# Tuning a minibinder against bacterial RaiA

The starting design is a 72-residue helical minibinder that lies across the β-sheet of its target, the bacterial ribosome-associated translation inhibitor RaiA.

Starting design: DELIEIAERILRAAERGGVDAEQLRVYLFFYKIASEKARESGSEEDRRRARFYREMVRGYAREVLEELRALQ

Target: MTMEANVLIHWKGLRNDEDVQIHLSDRCREIAEEFPETQLYELSIEASHRKIQCHGHVNGKQTRVAAHAQDLPTARQAADLVLDKLHRELRREHDKRIFSRRRRAQRDPSKRILQ

Predicted complex (target, then binder):
């Protein structure tokens, strides 16, 4: 039985490119095979005055990483850079879990900050 | 949206103070998109996604603010 991560790619201010869409989806699924605890890969690719930027995050059980890239000439370059950053962060978080035996020392970041 | 205004002020303060706010920046971006889509569509799925991003923004904004306060 194959469990596949959910991959969402949003295109803002430019036409989606089917070849780029397929490429990015394949990359996300390859990363998800390396990190099976990940469940959602979401990217937003945005045009901004002749340049491209990308925002991305990966979520899963006990896994949350996010990255941003800007001022790139193409959608593929911006999104690939974000995926590279996310991949590195996933490796870092994975290594921390292996290295650390602590149960849960951190405060929940979702606490309300508006009083 | 009040949360958006507050989070943007915290991001600007983090930039001035040299505090890493990458997570807040990304989740705020997705929250803006999800919030607008939820208003336009009215669907429960879009509202749920907006709530998810709202909680992430709240949590990361608090973390950045605490770090900024520790520098003072």
């Amino acid at each position: 039985m194959t469990m596949e991560a959910n991959v969402l790619i949003h295109w803002k201010g430019l036409r989606n490119d089917e070849d780029v869409q397929i490429h990015l989806s394949d990359r996300c699924r390859e990363i998800a095979e390396e990190f099976p605890e990940t469940q959602l890969y979401e990217l937003s690719i945005e045009a901004s005055h002749r340049k491209i930027q990308c925002h991305g995050h990966v979520n899963g059980k006990q896994t949350r990483v996010a990255a941003h890239a800007q001022d790139l000439p193409t959608a593929r370059q911006a999104a690939d850079l974000v995926l590279d950053k996310l991949h590195r962060e996933l490796r870092r978080e994975h290594d921390k879990r292996i290295f650390s035996r602590r149960r849960r020392a951190q405060r929940d970041p979702s606490k309300r900050i508006l009083q | 949206d009040e949360l958006i205004e507050i989070a943007e002020r915290i991001l600007r303060a983090a930039e001035r103070g040299g505090v890493d706010a990458e997570q807040l920046r990304v989740y705020l971006f997705f929250y803006k998109i999800a919030s607008e889509k939820a208003r336009e569509s009215g669907s429960e799925e879009d509202r749920r996604r907006a709530r998810f991003y709202r909680e992430m923004v709240r949590g990361y904004a608090r973390e950045v603010l605490e770090e900024l306060r520790a520098l003072q």

The binder's second helix supplies most of the interface. Its Glu22, Gln23, Arg25 and Val26 follow the target strand from Val65 to His68, while its Tyr27, Phe29 and Phe30 cover the area around target Ser44, His55 and His57. From the third helix, Arg49 and Tyr53 engage target Glu42, and Met56 meets target Arg64.

All structures and binding outcomes here are computed, not measured. Residues belong to the binder unless marked as the target's.

## 1. L3A/Y53R

True or false: L3A/Y53R and the starting design are predicted to bind about equally?

Result: False; the variant is predicted to bind worse. Tyr53 hydrogen-bonds to target Glu42 and His57 and rests against the latter. Arginine offers only a salt bridge to target Glu42. Losing the ring probably matters, although the change at position 3, which makes no lasting target contact, could contribute.

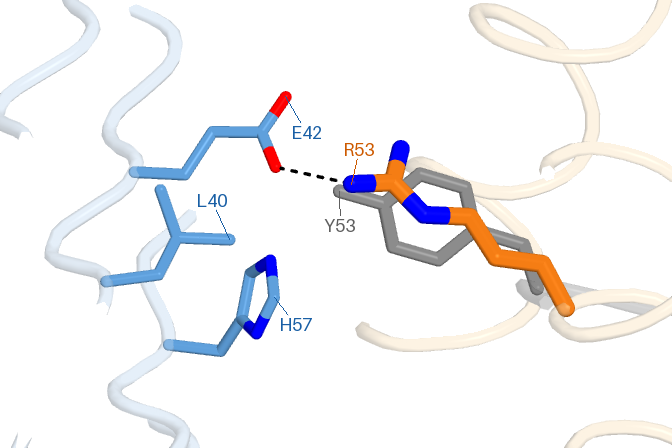
Y53R, with the old side chain gray, the new one orange, and target Leu40, Glu42 and His57 blue. The close-ups each come from a single predicted structure, whose polar contacts are dashed; the discussion ignores those that don't recur across predictions.

## 2. F30Y/G59A

Is F30Y/G59A a gain or a loss for binding?

Result: Seemingly a large loss in predicted binding. Phe30 covers target Glu42 to Ser44 and His55 to His57, whereas the variant cannot be placed reliably. An added hydroxyl may be awkward there, but its effect cannot be separated from that of G59A, outside the interface.

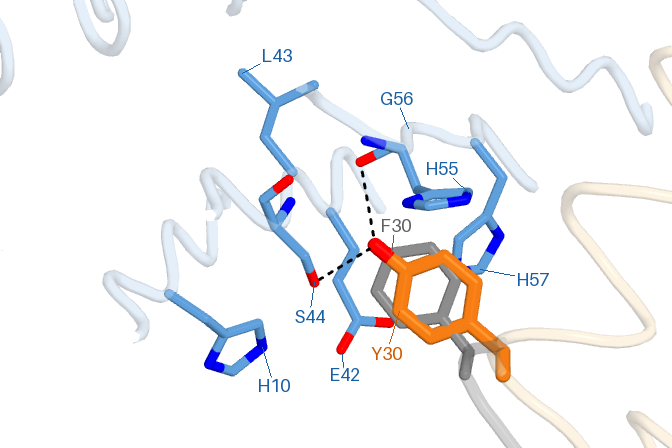
F30Y beside target Glu42, Ser44, His55 and His57.

## 3. F30V/G59F

Where does F30V/G59F land relative to the current lead, still the starting design?

Result: Far below it in predicted binding. No dependable binding arrangement emerges. Valine is probably too short to span two target strands as Phe30 does, and the bulk added at position 59 may also interfere.

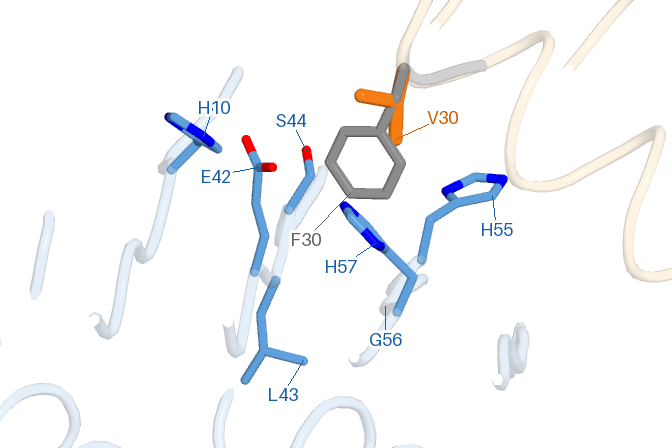
F30V overlaid on the earlier pose, near target Ser44, His55 and His57.

## 4. E63I

Can E63I out-bind the current lead?

Result: No, it is predicted to fall short. Neither side chain at this third-helix position touches the target consistently. Elsewhere, Phe30 loses contact with target Leu43, but the contacts do not clearly explain the decline.

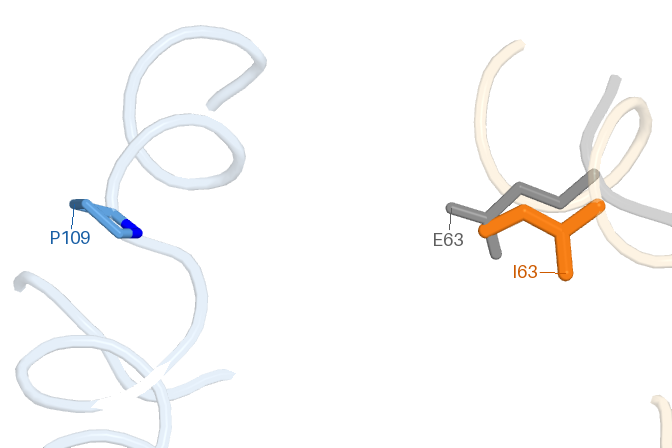
E63I with target Pro109.

## 5. R62A

True or false: R62A and the current lead are expected to bind about equally?

Result: True, the predictions are about equal. Position 62, also on the third helix, has no persistent target partner before or after. The change is not kept.

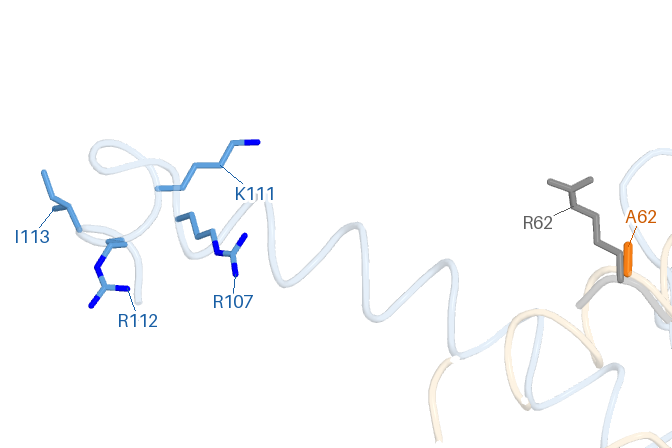
R62A with target Arg107, Lys111, Arg112 and Ile113.

## 6. F30M/A61G

Would you call F30M/A61G a gain or a loss?

Result: Apparently a large loss in modelled binding. The variant finds no convincing pose. Flexible methionine may be a poor substitute for a flat ring on the sheet, while glycine at position 61, off the interface, could loosen the third helix.

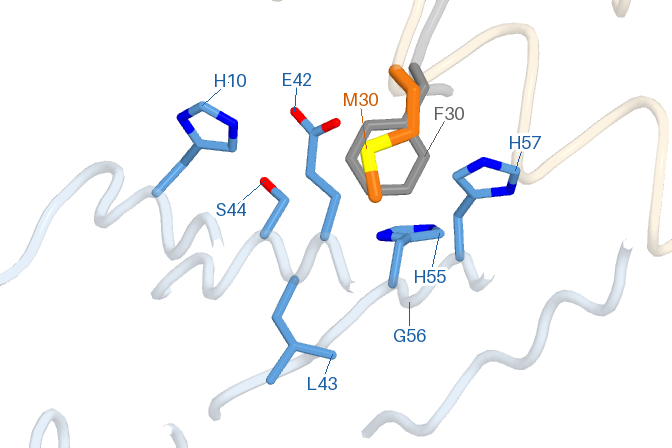
F30M beside target Glu42, Ser44, His55 and His57.

## 7. V26Q/E55N

Where does V26Q/E55N stand against the current lead?

Result: Far below it, as computed. Val26 nestles against target His55, Ala66 and Ala67; the variant's placement is uncertain. Longer, polar glutamine plausibly fits that compact patch badly. Glu55 has no regular target contact, but its replacement could share the blame.

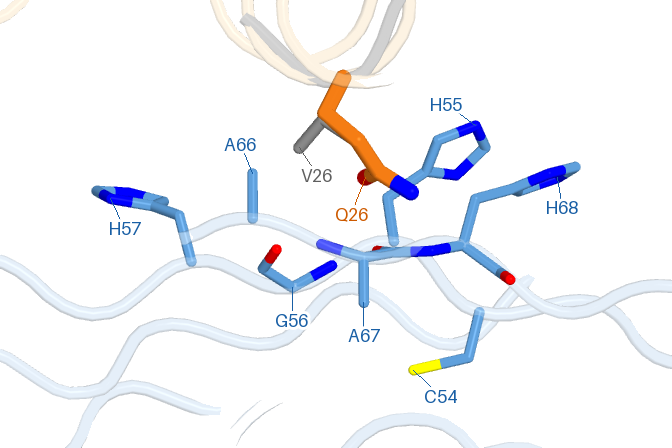
V26Q overlaid on the earlier pose, near target His55, Ala66 and Ala67.

## 8. Y53H

Can Y53H bind more tightly than the current lead?

Result: No, its predicted binding is weaker. Histidine preserves the hydrogen bonds to target Glu42 and His57 but gives up the packing against the latter. Arg25 also loses contact with target His68. Together with Y53R, this suggests that tyrosine's ring packing adds something beyond polar contacts.

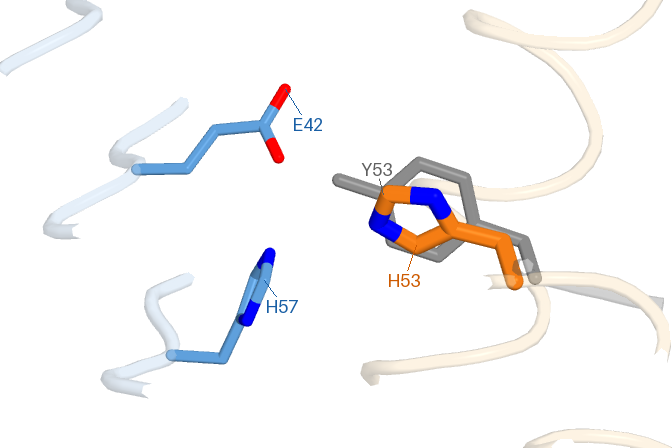
Y53H with target Glu42 and His57.

## 9. F29Y

True or false: F29Y and the current lead are predicted to bind about equally?

Result: False; the variant is predicted to bind far better. Phe29 simply leans on target Ser44, Glu46 and His55. Tyrosine keeps a ring against target Ser44 and His55 and adds hydrogen bonds to target Ser44 and Glu46, so its hydroxyl seems to satisfy polar groups that phenylalanine only covers. Glu22 also gains packing and a hydrogen bond with target His68. F29Y becomes the current lead.

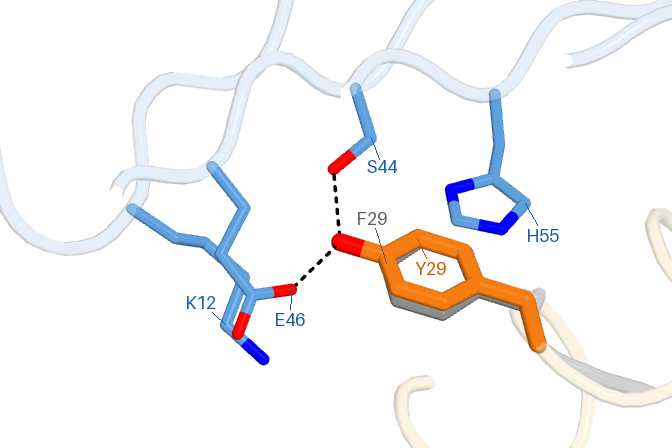
F29Y with target Lys12, Ser44, Glu46 and His55.

## 10. Q23Y/I33M

Is adding Q23Y/I33M a gain or a loss?

Result: Seemingly a gain in predicted binding. In the current lead, Gln23 touches target Ala66 and hydrogen-bonds to the backbone of target Arg64. Tyr23 instead covers target Val65 and Ala66 and hydrogen-bonds to Glu89 on a target helix. Farther along the binder's second helix, Ile33 only grazes target Lys12 and Ser44, while longer Met33 settles against target His10.

These additions appear to outweigh the hydrogen bonds lost from Glu22 to the target's His68 side chain and from Tyr27 to target Asn59. Neither change can be credited alone, and both join F29Y in the current lead.

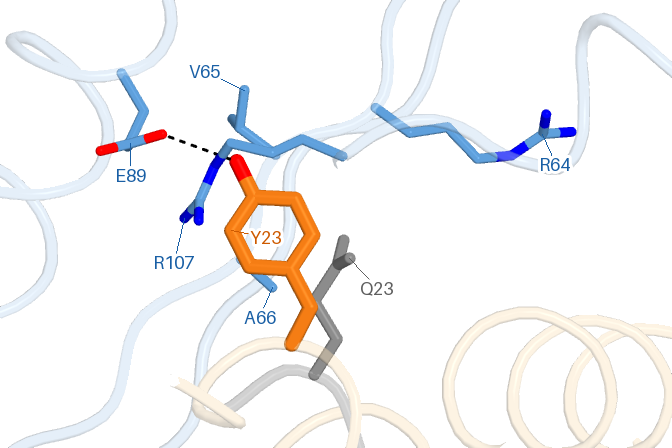
Q23Y with target Arg64, Val65, Ala66 and Glu89.

## 11. M56I/Y60F

Where does M56I/Y60F land relative to the current lead?

Result: On par in predicted binding. Ile56 retains methionine's contact with target Arg64, and Phe60 presses against that arginine where Tyr60 only brushes it. Tyr27 gains contacts with target Asn59 and Arg64, but Glu22 and Arg25 lose packing against target Ala67 and His68, respectively. The effects may cancel, and neither change is kept.

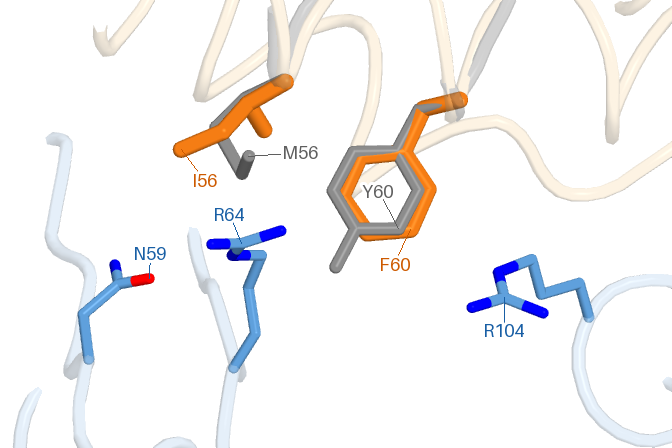
M56I/Y60F near target Asn59 and Arg64, with the old binder overlaid on the new pose.

## 12. G17A/L68I

Can G17A/L68I out-bind the current lead?

Result: No, the prediction is a tie. These positions, on the first and third helices, stay out of regular contact with the target in both designs. The current lead stands.

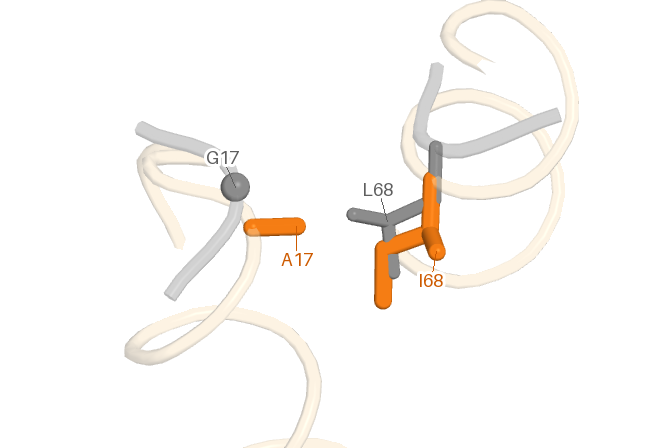
G17A/L68I, with no target residue near enough to draw.

## 13. M56I

True or false: M56I alone and the current lead are expected to bind about equally?

Result: True, their computed binding is similar. Either side chain rests on target Arg64. Tyr27 and Tyr60 also come against that arginine, and Tyr27 hydrogen-bonds to target Asn59, yet these extra contacts bring no clear benefit. Met56 stays.

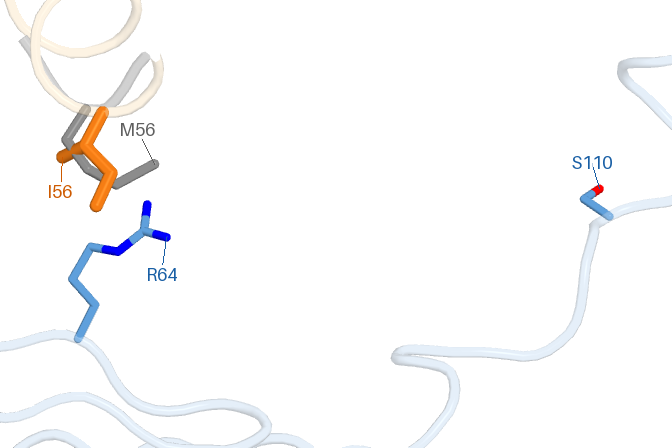
M56I with target Arg64 and Ser110.

## 14. Y29Q/F30H

Would you judge Y29Q/F30H a gain or a loss?

Result: Apparently a heavy loss in predicted binding. The variant has no trustworthy pose. Glutamine removes the ring that presents Tyr29's hydroxyl to target Ser44 and Glu46, and histidine is smaller and more polar than Phe30. Together they probably undermine the central packing.

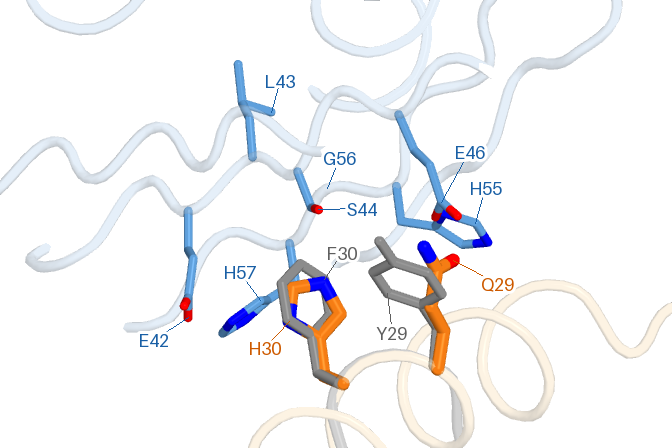
Y29Q/F30H overlaid on the earlier pose, near target Ser44, Glu46, His55 and His57.

## 15. Y29K

Where does Y29K stand against the current lead?

Result: Far below it in modelled binding. This change alone leaves the binder without a reliable placement. Lysine could in principle pair with target Glu46, but charge seems unable to replace tyrosine's combination of ring and hydroxyl.

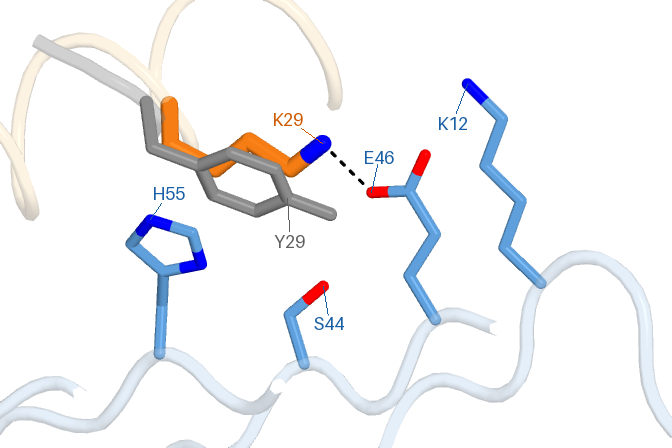
Y29K with target Lys12, Ser44, Glu46 and His55.

## 16. F30Y/Y60S

Can F30Y/Y60S out-bind the current lead?

Result: No, it is predicted to fall short. Tyr30 stays on phenylalanine's patch, adding hydrogen bonds to the target's Ser44 side chain and its backbone at Glu42, Ser44 and His55. However, Tyr29 loses its hydrogen bond to target Ser44, and Met33 leaves target His10. The tyrosines may compete for the serine. Ser60 also gives up a faint contact with target Arg64, so the cause is not isolated.

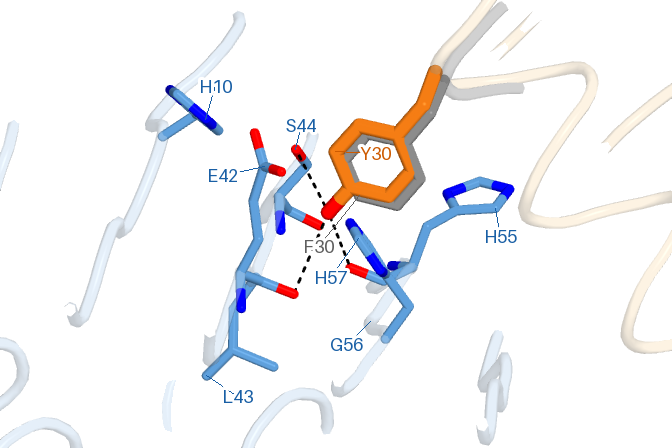
F30Y with target His10, Glu42, Ser44 and His55.

## 17. F30Y/M33K

True or false: F30Y/M33K and the current lead are predicted to bind about equally?

Result: False; the variant is predicted to bind far worse. The binder shifts, and again Tyr30 hydrogen-bonds to target Ser44 while Tyr29 loses that bond. Lys33 forfeits methionine's packing against target His10 and brings positive charge near target Lys12. Repulsion plausibly compounds the disturbance.

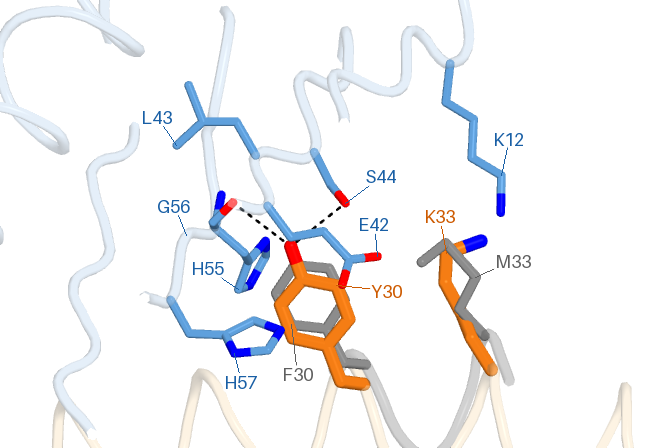
F30Y/M33K with target Lys12, Ser44, His55 and His57.

## 18. E22W/Y27R

Is E22W/Y27R a gain or a loss?

Result: Seemingly a large loss in computed binding. No credible arrangement is found. Glu22 sits against target Ala67 and His68, bonds to the latter's backbone and forms a salt bridge with target Lys85, which bulky, neutral tryptophan cannot reproduce. Arginine removes Tyr27's ring from target His57. Either change could be responsible.

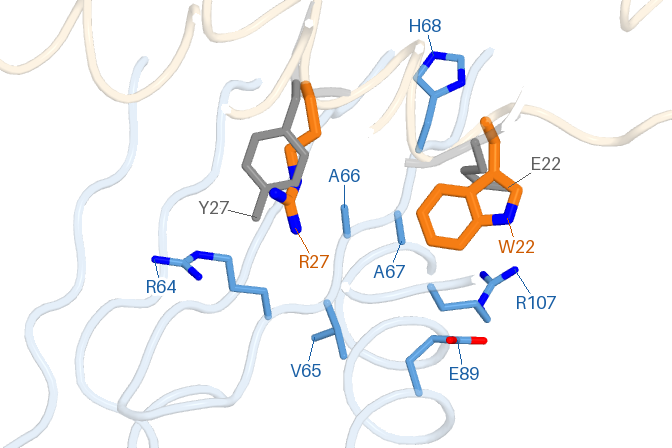
E22W/Y27R overlaid on the earlier pose, near target Arg64, Ala67 and His68.

## What RaiA wants from a binder

The best design carries Q23Y/F29Y/I33M. Its interface is confidently modelled, and it is predicted to bind far better than the start.

Final design: DELIEIAERILRAAERGGVDAEYLRVYLYFYKMASEKARESGSEEDRRRARFYREMVRGYAREVLEELRALQ

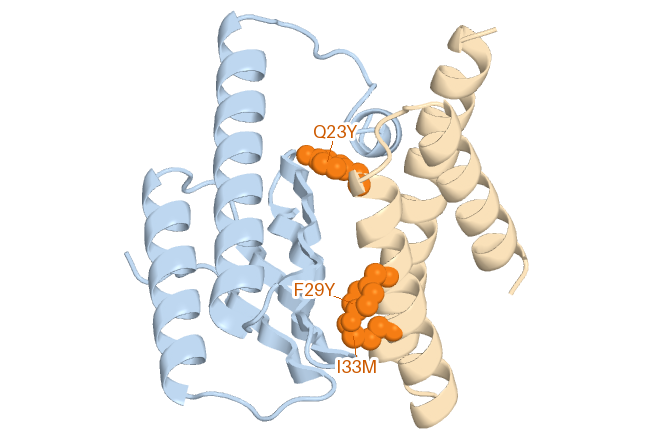
The final complex, with the target pale blue, the binder pale orange and the changed side chains as orange spheres.

The predictions favor a helix that lays aromatic rings across the target's sheet. The clearest preference is for Tyr29, whose hydroxyl reaches target Ser44 and Glu46. Beside it, they favor nonpolar Phe30 and compact Val26, although these were only replaced alongside other changes.

Around that core, Tyr23 and Met33 are favored as a pair, reaching target Glu89 and His10. Acidic Glu22 and basic Arg49 complement target Lys85 and Glu42, while Tyr27 and Tyr53 set rings against target His57. Position 56 accepts methionine or isoleucine.

The predictions argue against removing the central rings, adding a hydroxyl at position 30, putting a long polar residue at 26, or placing positive charge near target Lys12. Extra hydrogen bonds alone do not ensure better predicted binding.